# A nanobody meets ribosomal protein L30

An alanine offers a binding partner little more than a methyl group, yet one helical alanine in this site is approached by all three CDR loops of our nanobody. The target is 50S ribosomal protein L30 from Gemmatimonadota. Every structure and binding effect here is inferred by computation, and none has been observed in an experiment.

Target sequence: MARNPVVGRQGPGHRAATIPAESEAKTLDVRQTRSSIGHPDTMRRTLRALGIRHHQQTVRVTNTESIRGMLYKVRHLIEVTPA

Starting nanobody: QVQLQESGGGLVMTGGSLRLSCAVSGRTSDINIMAWFRQAPGKEREFVSGMMWIIDPTYSADSVKDRFTISRDKTKNTVYLQMNSLKPEDTAVYYCAAQRFGGTLSFPEPEGYSYWGQGTQVTVSS

Co-folded model of the target and the binder:
């Protein structure tokens, strides 16, 4: 029982991405780190609109209000770093 | 590849309204963002409003966000700019622009846009 595995998609190691503040970075690198399979079509379309076509792909975006809104919608599927 | 043609510019009184159209032709699957920019005499080209082509979030410059609305008609491949409550400072040449996939995704920066129309003049008289 001491080595019981974590079950479910919402385990502690898979939290939503933190999006750097606009003052911290003007551009961001965004990488899809989790599959979009099993998620709503709106999330898959948002990833495509960001320019991400497959798992592990990195794209660069500007850190603006509209793009931050898109990143928020897919925050559980991506990693965001200052560029 | 992608061709853009603006129409609907003209002379209008302060407080009036005008609707610009941008006909989009060619390989529309290449487009990520459609946007309107404007350039007044002696000033730099500035972002007005933009929208994603695949999904419909929009973004507008603070100076126009309560007065201008970008939209599209997917059946006609046409993008619109509805301009209400026009002011003399809105006088400019208005350009339709398209950003293609593959570069840095950005709404306000003209350098991110690969396709441009020839522009349509909007003049707001007092």
């Amino acid at each position: 029982m001491a080595r019981n595995p974590v079950v479910g998609r919402q385990g502690p190691g898979h939290r939503a991405a933190t999006i750097p503040a606009e003052s911290e970075a003007k551009t961001l690198d965004v990488r899809q780190t989790r599959s979009s399979i099993g998620h709503p079509d709106t999330m898959r379309r948002t990833l495509r609109a960001l320019g991400i076509r497959h798992h592990q792909q990195t794209v660069r975006v500007t850190n603006t209000e509209s793009i931050r809104g898109m990143l928020y919608k897919v925050r559980h599927l991506i990693e965001v770093t200052p560029a | 590849q992608v061709q853009l043609q603006e129409s609907g510019g003209g002379l209008v009184m302060t407080g009036g309204s005008l609707r610009l159209s941008c006909a989009v032709s060619g390989r529309t699957s290449d487009i990520n963002i459609m946007a309107w920019f404007r350039q007044a005499p002696g000033k730099e080209r500035e972002f007005v409003s933009g929208m994603m082509w695949i999904i419909d979030p929009t973004y507008s410059a603070d100076s126009v966000k309560d007065r201008f609305t970008i939209s599209r008609d997917k059946t006609k491949n046409t993008v619109y700019l509805q301009m209400n409550s026009l002011k003399p400072e809105d006088t400019a040449v208005y350009y339709c622009a398209a950003q293609r996939f593959g570069g840095t995704l950005s709404f306000p920066e003209p350098e991110g846009y690969s396709y441009w129309g020839q522009g349509t003049q909007v003049t707001v008289s007092s």

That alanine is target A49, with residues numbered sequentially along each chain rather than by an antibody scheme. The site combines helical stretches around A49 and S66 with a strand running from R60 to T62. Mutations are always in the nanobody, and each variant is compared with the parent sequence, the best design up to that point.

## 1. T104→E and S106→H

Together, T104→E and S106→H are predicted to destabilize the complex strongly. In the parent, these CDR3 residues lie along the target strand, T104 against R60 and V61, and S106 against T62. The variant cannot be placed reliably. Larger side chains may crowd the strand, though either mutation could be responsible.

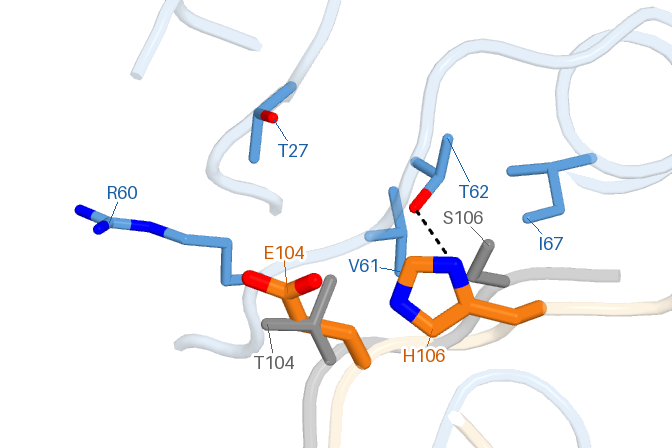
T104→E and S106→H near target R60, V61 and T62, with old side chains in gray, new ones in orange and target residues in blue. Only one of the repeated predictions is pictured each time, with dashes for its possible hydrogen bonds; the text goes by what most predictions agree on, which may be fewer bonds.

## 2. M52→L and L105→I

Pairing M52→L with L105→I is predicted to destabilize the complex severely. M52, in CDR2, rests on target A49 and M70. L105, in CDR3, nestles among target L50, V61 and I67 while its backbone hydrogen-bonds to R60 and T62. Both replacements remain hydrophobic, yet no dependable binding mode emerges, suggesting that shape matters at one or both positions.

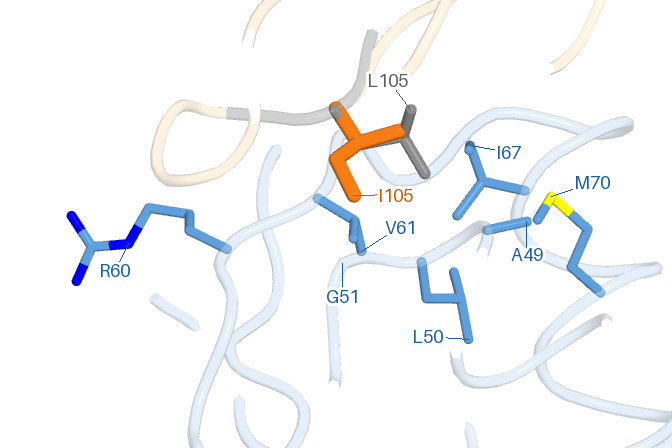
L105→I beside target L50, V61 and I67.

## 3. F101→Y

F101→Y is predicted to stabilize the complex and enters the parent sequence. Both rings lie over target A49 and G51, where the lack of bulky side chains leaves room for a flat partner. The contacts are unchanged, so they do not explain what the hydroxyl adds.

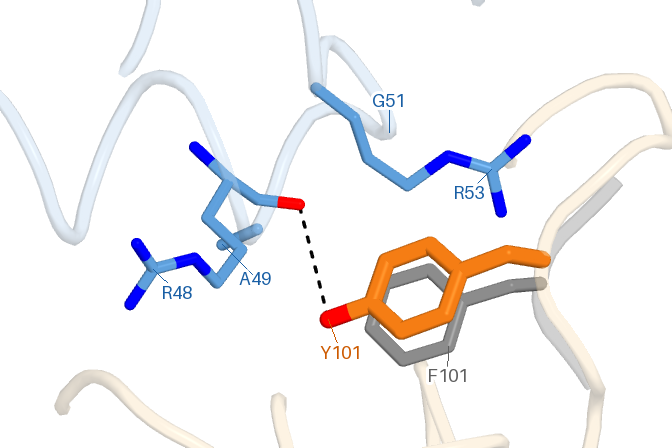
F101→Y near target A49 and G51.

## 4. I55→Y

With I55→Y, the prediction is a much less stable complex. In the parent, this CDR2 isoleucine fits among target R45, T46, A49 and M70. The variant's position is uncertain, and a long, rigid tyrosine is plausibly too large for that space.

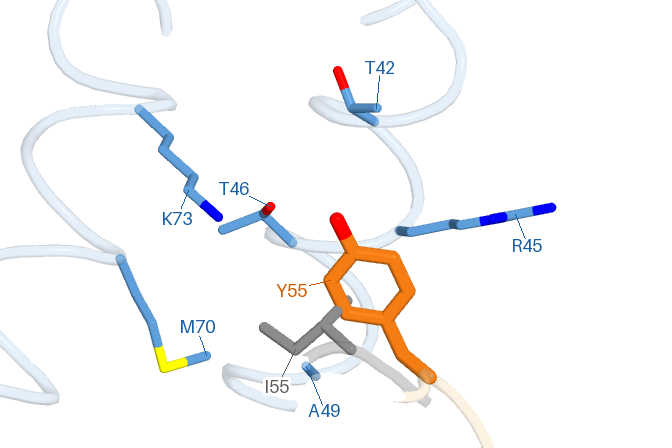
I55→Y among target R45, T46, A49 and M70.

## 5. Y101→E

Y101→E is predicted to destabilize the complex sharply, and no trustworthy arrangement is found. Glutamate gives up the ring covering target A49 and G51, and brings a charge that neither residue can balance.

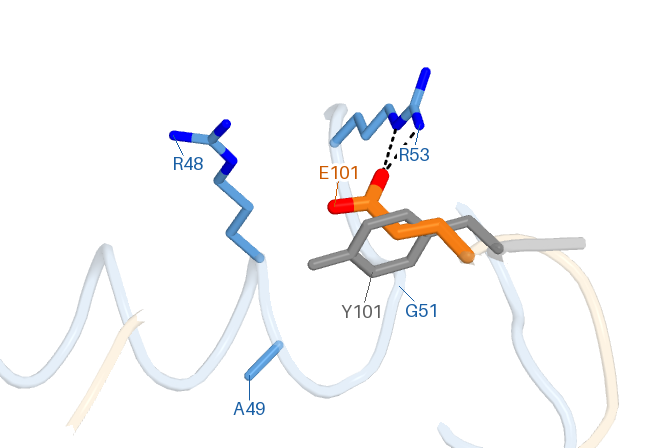
Y101→E near target R48, A49, G51 and R53.

## 6. Y59→F

Y59→F is predicted to destabilize the complex. The CDR2 tyrosine only grazes target S66, yet without its hydroxyl the docking becomes uncertain. A polar group may be useful beside this serine.

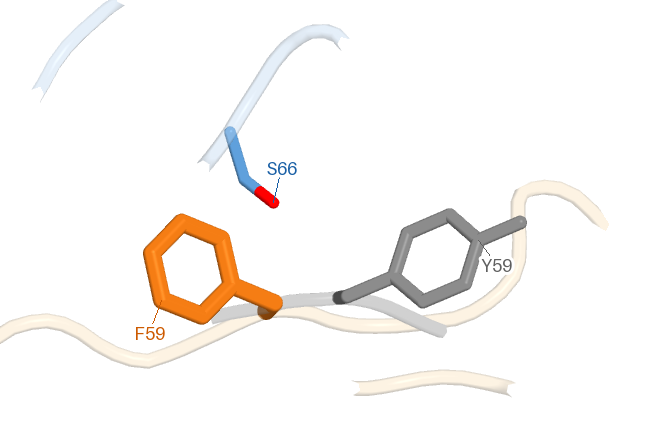
Y59→F beside target S66.

## 7. F107→R

A large destabilization is predicted for F107→R. The CDR3 phenylalanine leans on target S66, while the arginine variant has no reliable placement. A flexible, charged chain is probably a poor substitute for a nonpolar ring against this helix.

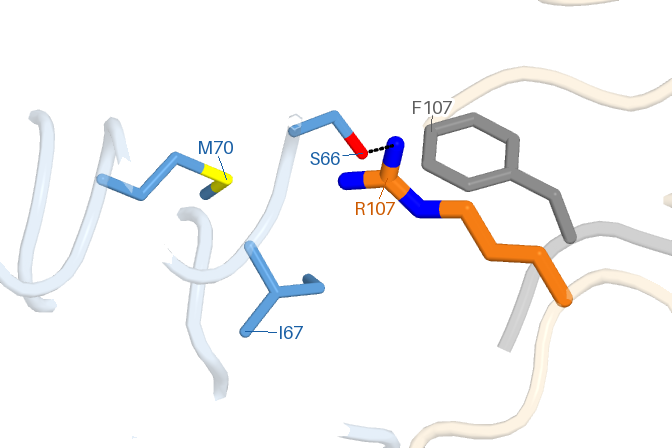
F107→R near target S66, I67 and M70.

## 8. M34→V

M34→V is predicted to stabilize the complex, so valine is carried forward. Neither side chain at this CDR1 position makes lasting contact with the target. The benefit may arise from packing within the nanobody, but the interface offers no explanation.

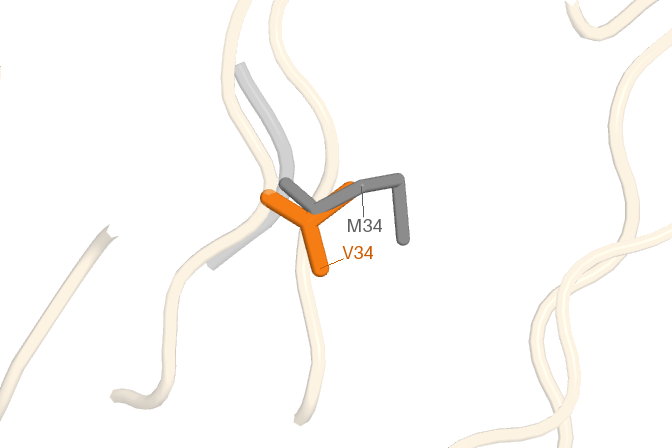
M34→V, with no target residue close enough to be drawn.

## 9. Y59→R and Y101→F

Combining Y59→R and Y101→F is predicted to destabilize the complex substantially. F101 still covers target A49 and G51, but R59 merely brushes E65 and S66, where tyrosine sat against S66. Nanobody I54 also loses target A49, and I55 loses M70. CDR2 seems to loosen, although returning to the less favored phenylalanine may share the cost.

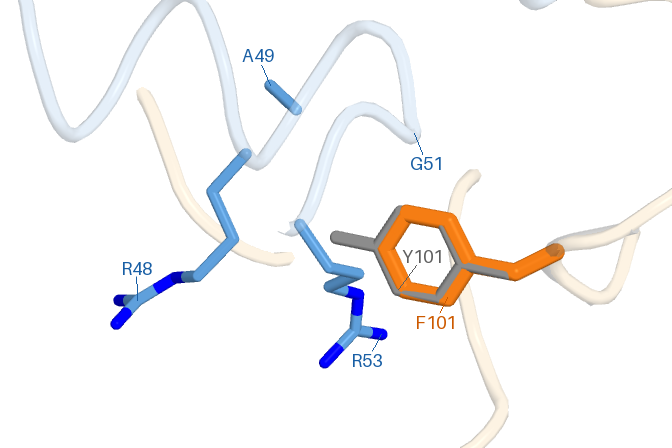
Y101→F near target A49 and G51.

## 10. P57→I and Y59→D

P57→I with Y59→D is predicted to stabilize the complex, and both join the parent sequence. I57 takes over proline's contact with target M70, and D59 stays against S66, although nanobody T58 loses a backbone hydrogen bond to that serine. Removing proline may let the loop relax, and aspartate may suit the serine's hydroxyl, but their contributions cannot be separated.

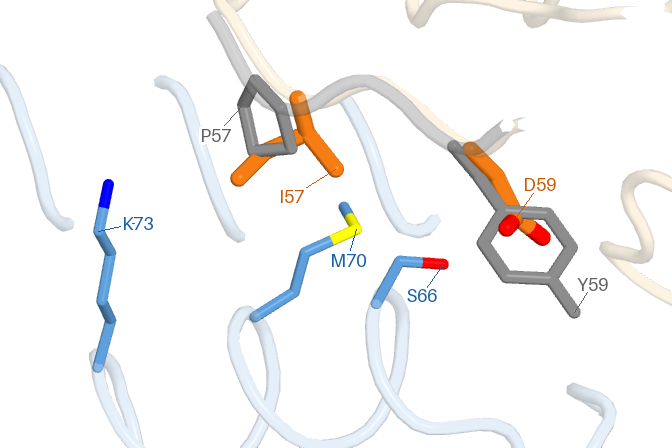
P57→I and Y59→D near target S66, M70 and K73.

## 11. D59→T and G103→E

For D59→T with G103→E, the predicted effect is destabilizing. Threonine makes only glancing contact with target S66, where aspartate sat closely. E103, like the glycine before it, scarcely reaches target R60, so no salt bridge appears to compensate. Either the looser contact or the loss of glycine's flexibility could matter.

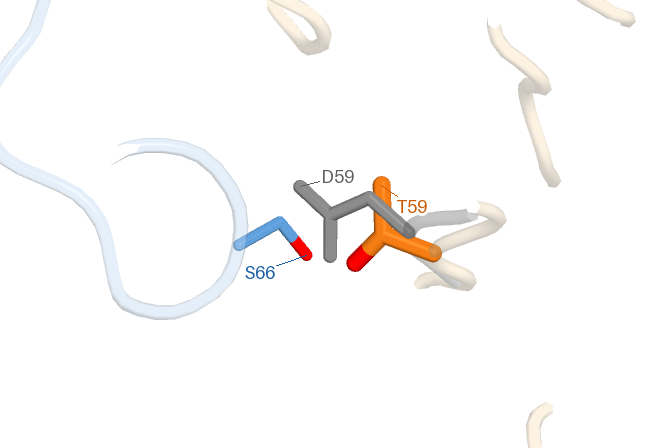
D59→T beside target S66.

## 12. L105→I

On its own, L105→I is predicted to destabilize the complex. Isoleucine keeps the backbone hydrogen bonds and the contacts with target L50 and V61, but no longer reaches I67. Nanobody M52 also loses target A49. New hydrogen bonds, from nanobody T58 to S66 and from Y101 to the backbone of R48, do not make up the difference. Leucine branches farther from the backbone, which probably fills this hydrophobic patch better.

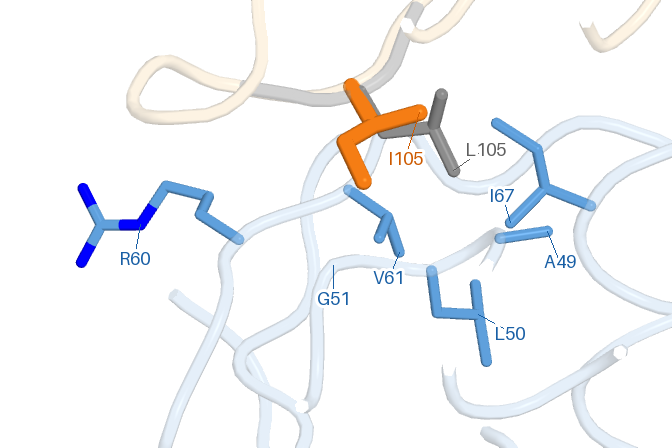
L105→I among target L50, V61 and I67.

## 13. N32→G and L105→G

The double mutation N32→G and L105→G is predicted to destabilize the complex greatly, leaving no credible docked structure. N32, in CDR1, has only a light contact with target A49 in this parent, whereas L105 engages L50, V61 and I67. Emptying that patch is the likelier cause, though the two changes are not tested apart.

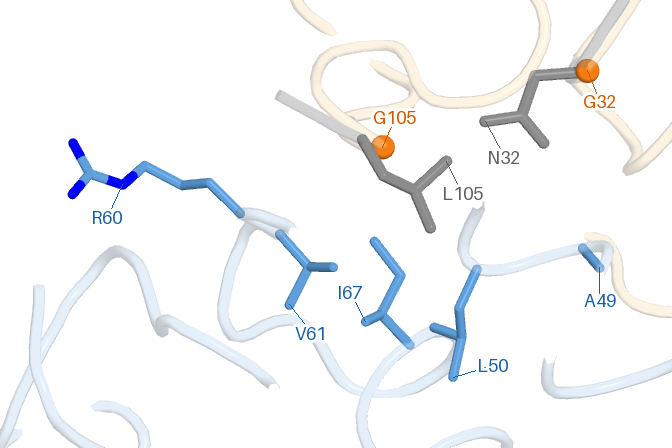
N32→G and L105→G, with the variant laid onto the earlier design's pose, near target A49, L50, V61 and I67.

## 14. Y101→L

Y101→L yields a far less stable complex in the prediction. Leucine leaves target A49 and G51 and just skims R48 and R53. Gains elsewhere fail to compensate: nanobody I55 meets target T46, L105 meets M70, and T58 hydrogen-bonds to S66. Taken with the glutamate variant, this suggests that position 101 needs a flat ring, and that hydrophobicity alone is insufficient.

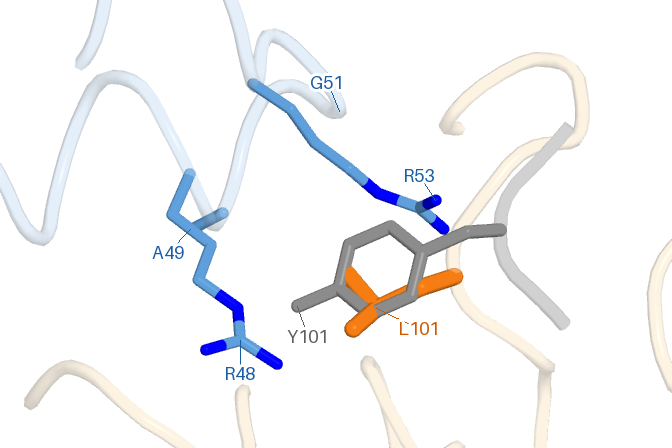
Y101→L near target R48, A49, G51 and R53.

## 15. G112→V

G112→V is predicted to leave stability essentially unchanged, and the parent keeps its glycine. Neither residue engages the target consistently. Nanobody T58 and F107 pick up contacts with target S66, to no evident advantage.

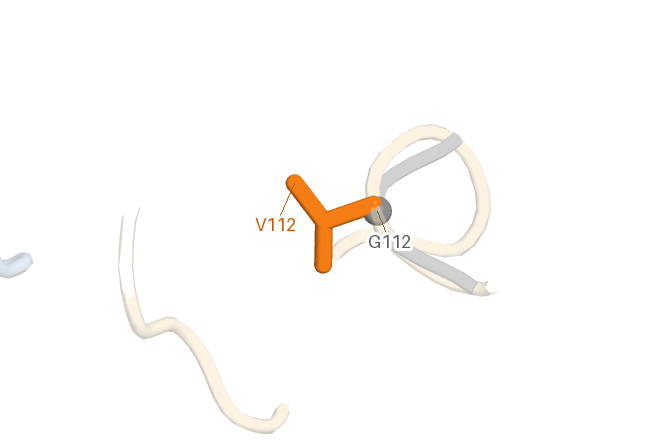
G112→V, with no target residue near enough to be shown.

## 16. I54→V

Shortening a CDR2 side chain with I54→V is predicted to destabilize the complex. Valine retains target A49 and gains a backbone hydrogen bond to R45, but gives up R48. Nanobody D59 also slips off target S66, and Y101 off A49. Isoleucine's extra carbon may help seat the loop against the helix.

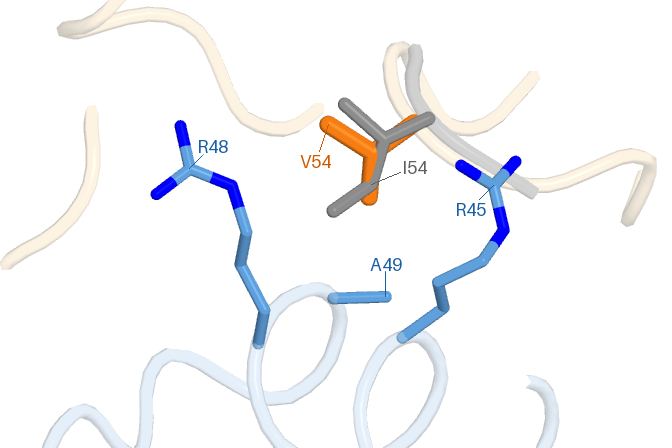
I54→V beside target R45, R48 and A49.

## 17. I54→F and F107→Y

I54→F and F107→Y together are predicted to destabilize the complex heavily. In the parent, I54 lies against target R48 and A49, and F107 against I67. The variant cannot be positioned with confidence. The new ring may crowd the helix, or the hydroxyl may sit poorly beside nonpolar I67.

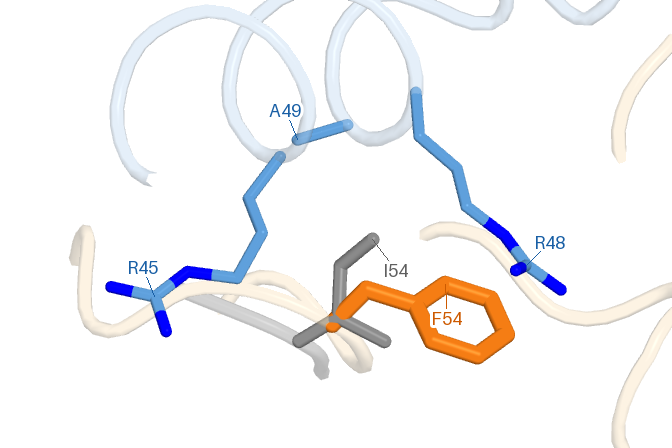
I54→F beside target R45, R48 and A49.

## 18. I57→Q and Q99→K

I57→Q with Q99→K is predicted to stabilize the complex, and both are kept. Glutamine preserves the contact with target M70 and also reaches S66, hydrogen-bonding to its backbone. Nanobody I55 gains target T46, while position 99 has no persistent target contact before or after. The new hydrogen bond is an appealing explanation, but an indirect effect of lysine remains possible.

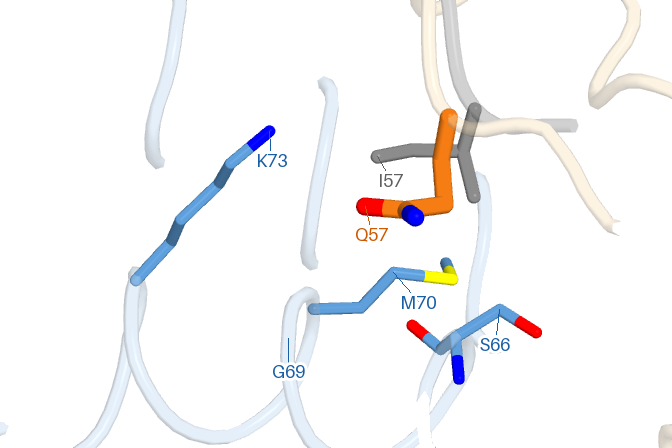
I57→Q near target S66 and M70.

## What this target wants

The best design overall carries M34→V, P57→Q, Y59→D, Q99→K and F101→Y. It is predicted to form a far more stable complex than the starting nanobody, with a confidently modelled interface.

Final nanobody: QVQLQESGGGLVMTGGSLRLSCAVSGRTSDINIVAWFRQAPGKEREFVSGMMWIIDQTDSADSVKDRFTISRDKTKNTVYLQMNSLKPEDTAVYYCAAKRYGGTLSFPEPEGYSYWGQGTQVTVSS

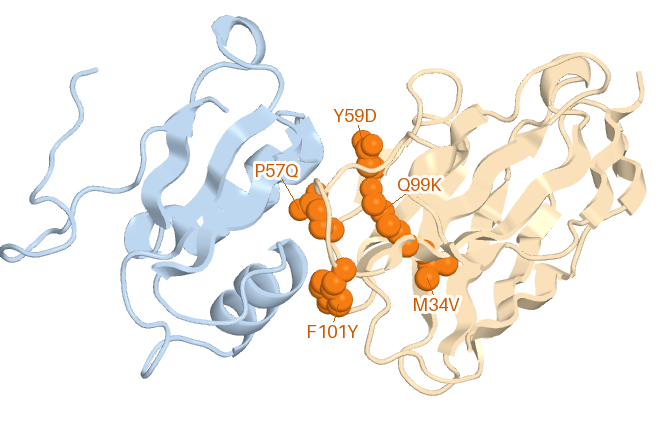
The final complex, with the target in pale blue, the nanobody in pale orange and side chains that differ from the start as orange spheres.

Along the target strand, the predictions favor leucine at nanobody position 105, filling the patch formed by L50, V61 and I67 while its backbone pairs with R60 and T62. Small T104 and S106 flank it, and F107 covers target I67.

Around target A49, they favor an aromatic ring at 101, preferably tyrosine, and isoleucines at 54 and 55. Nanobody M52 bridges target A49 and M70, and N32 hydrogen-bonds to the backbone of A49. At target S66, the favored design offers polar partners, Q57 and D59, both modelled with hydrogen bonds, although each arrived alongside another mutation.

The predictions argue against a bulky ring at 55, a shorter chain at 54, glutamate or leucine at 101, isoleucine at 105 and arginine at 107. They favor closely fitted nonpolar side chains at the center of the site, with hydrogen-bonding groups at its edge.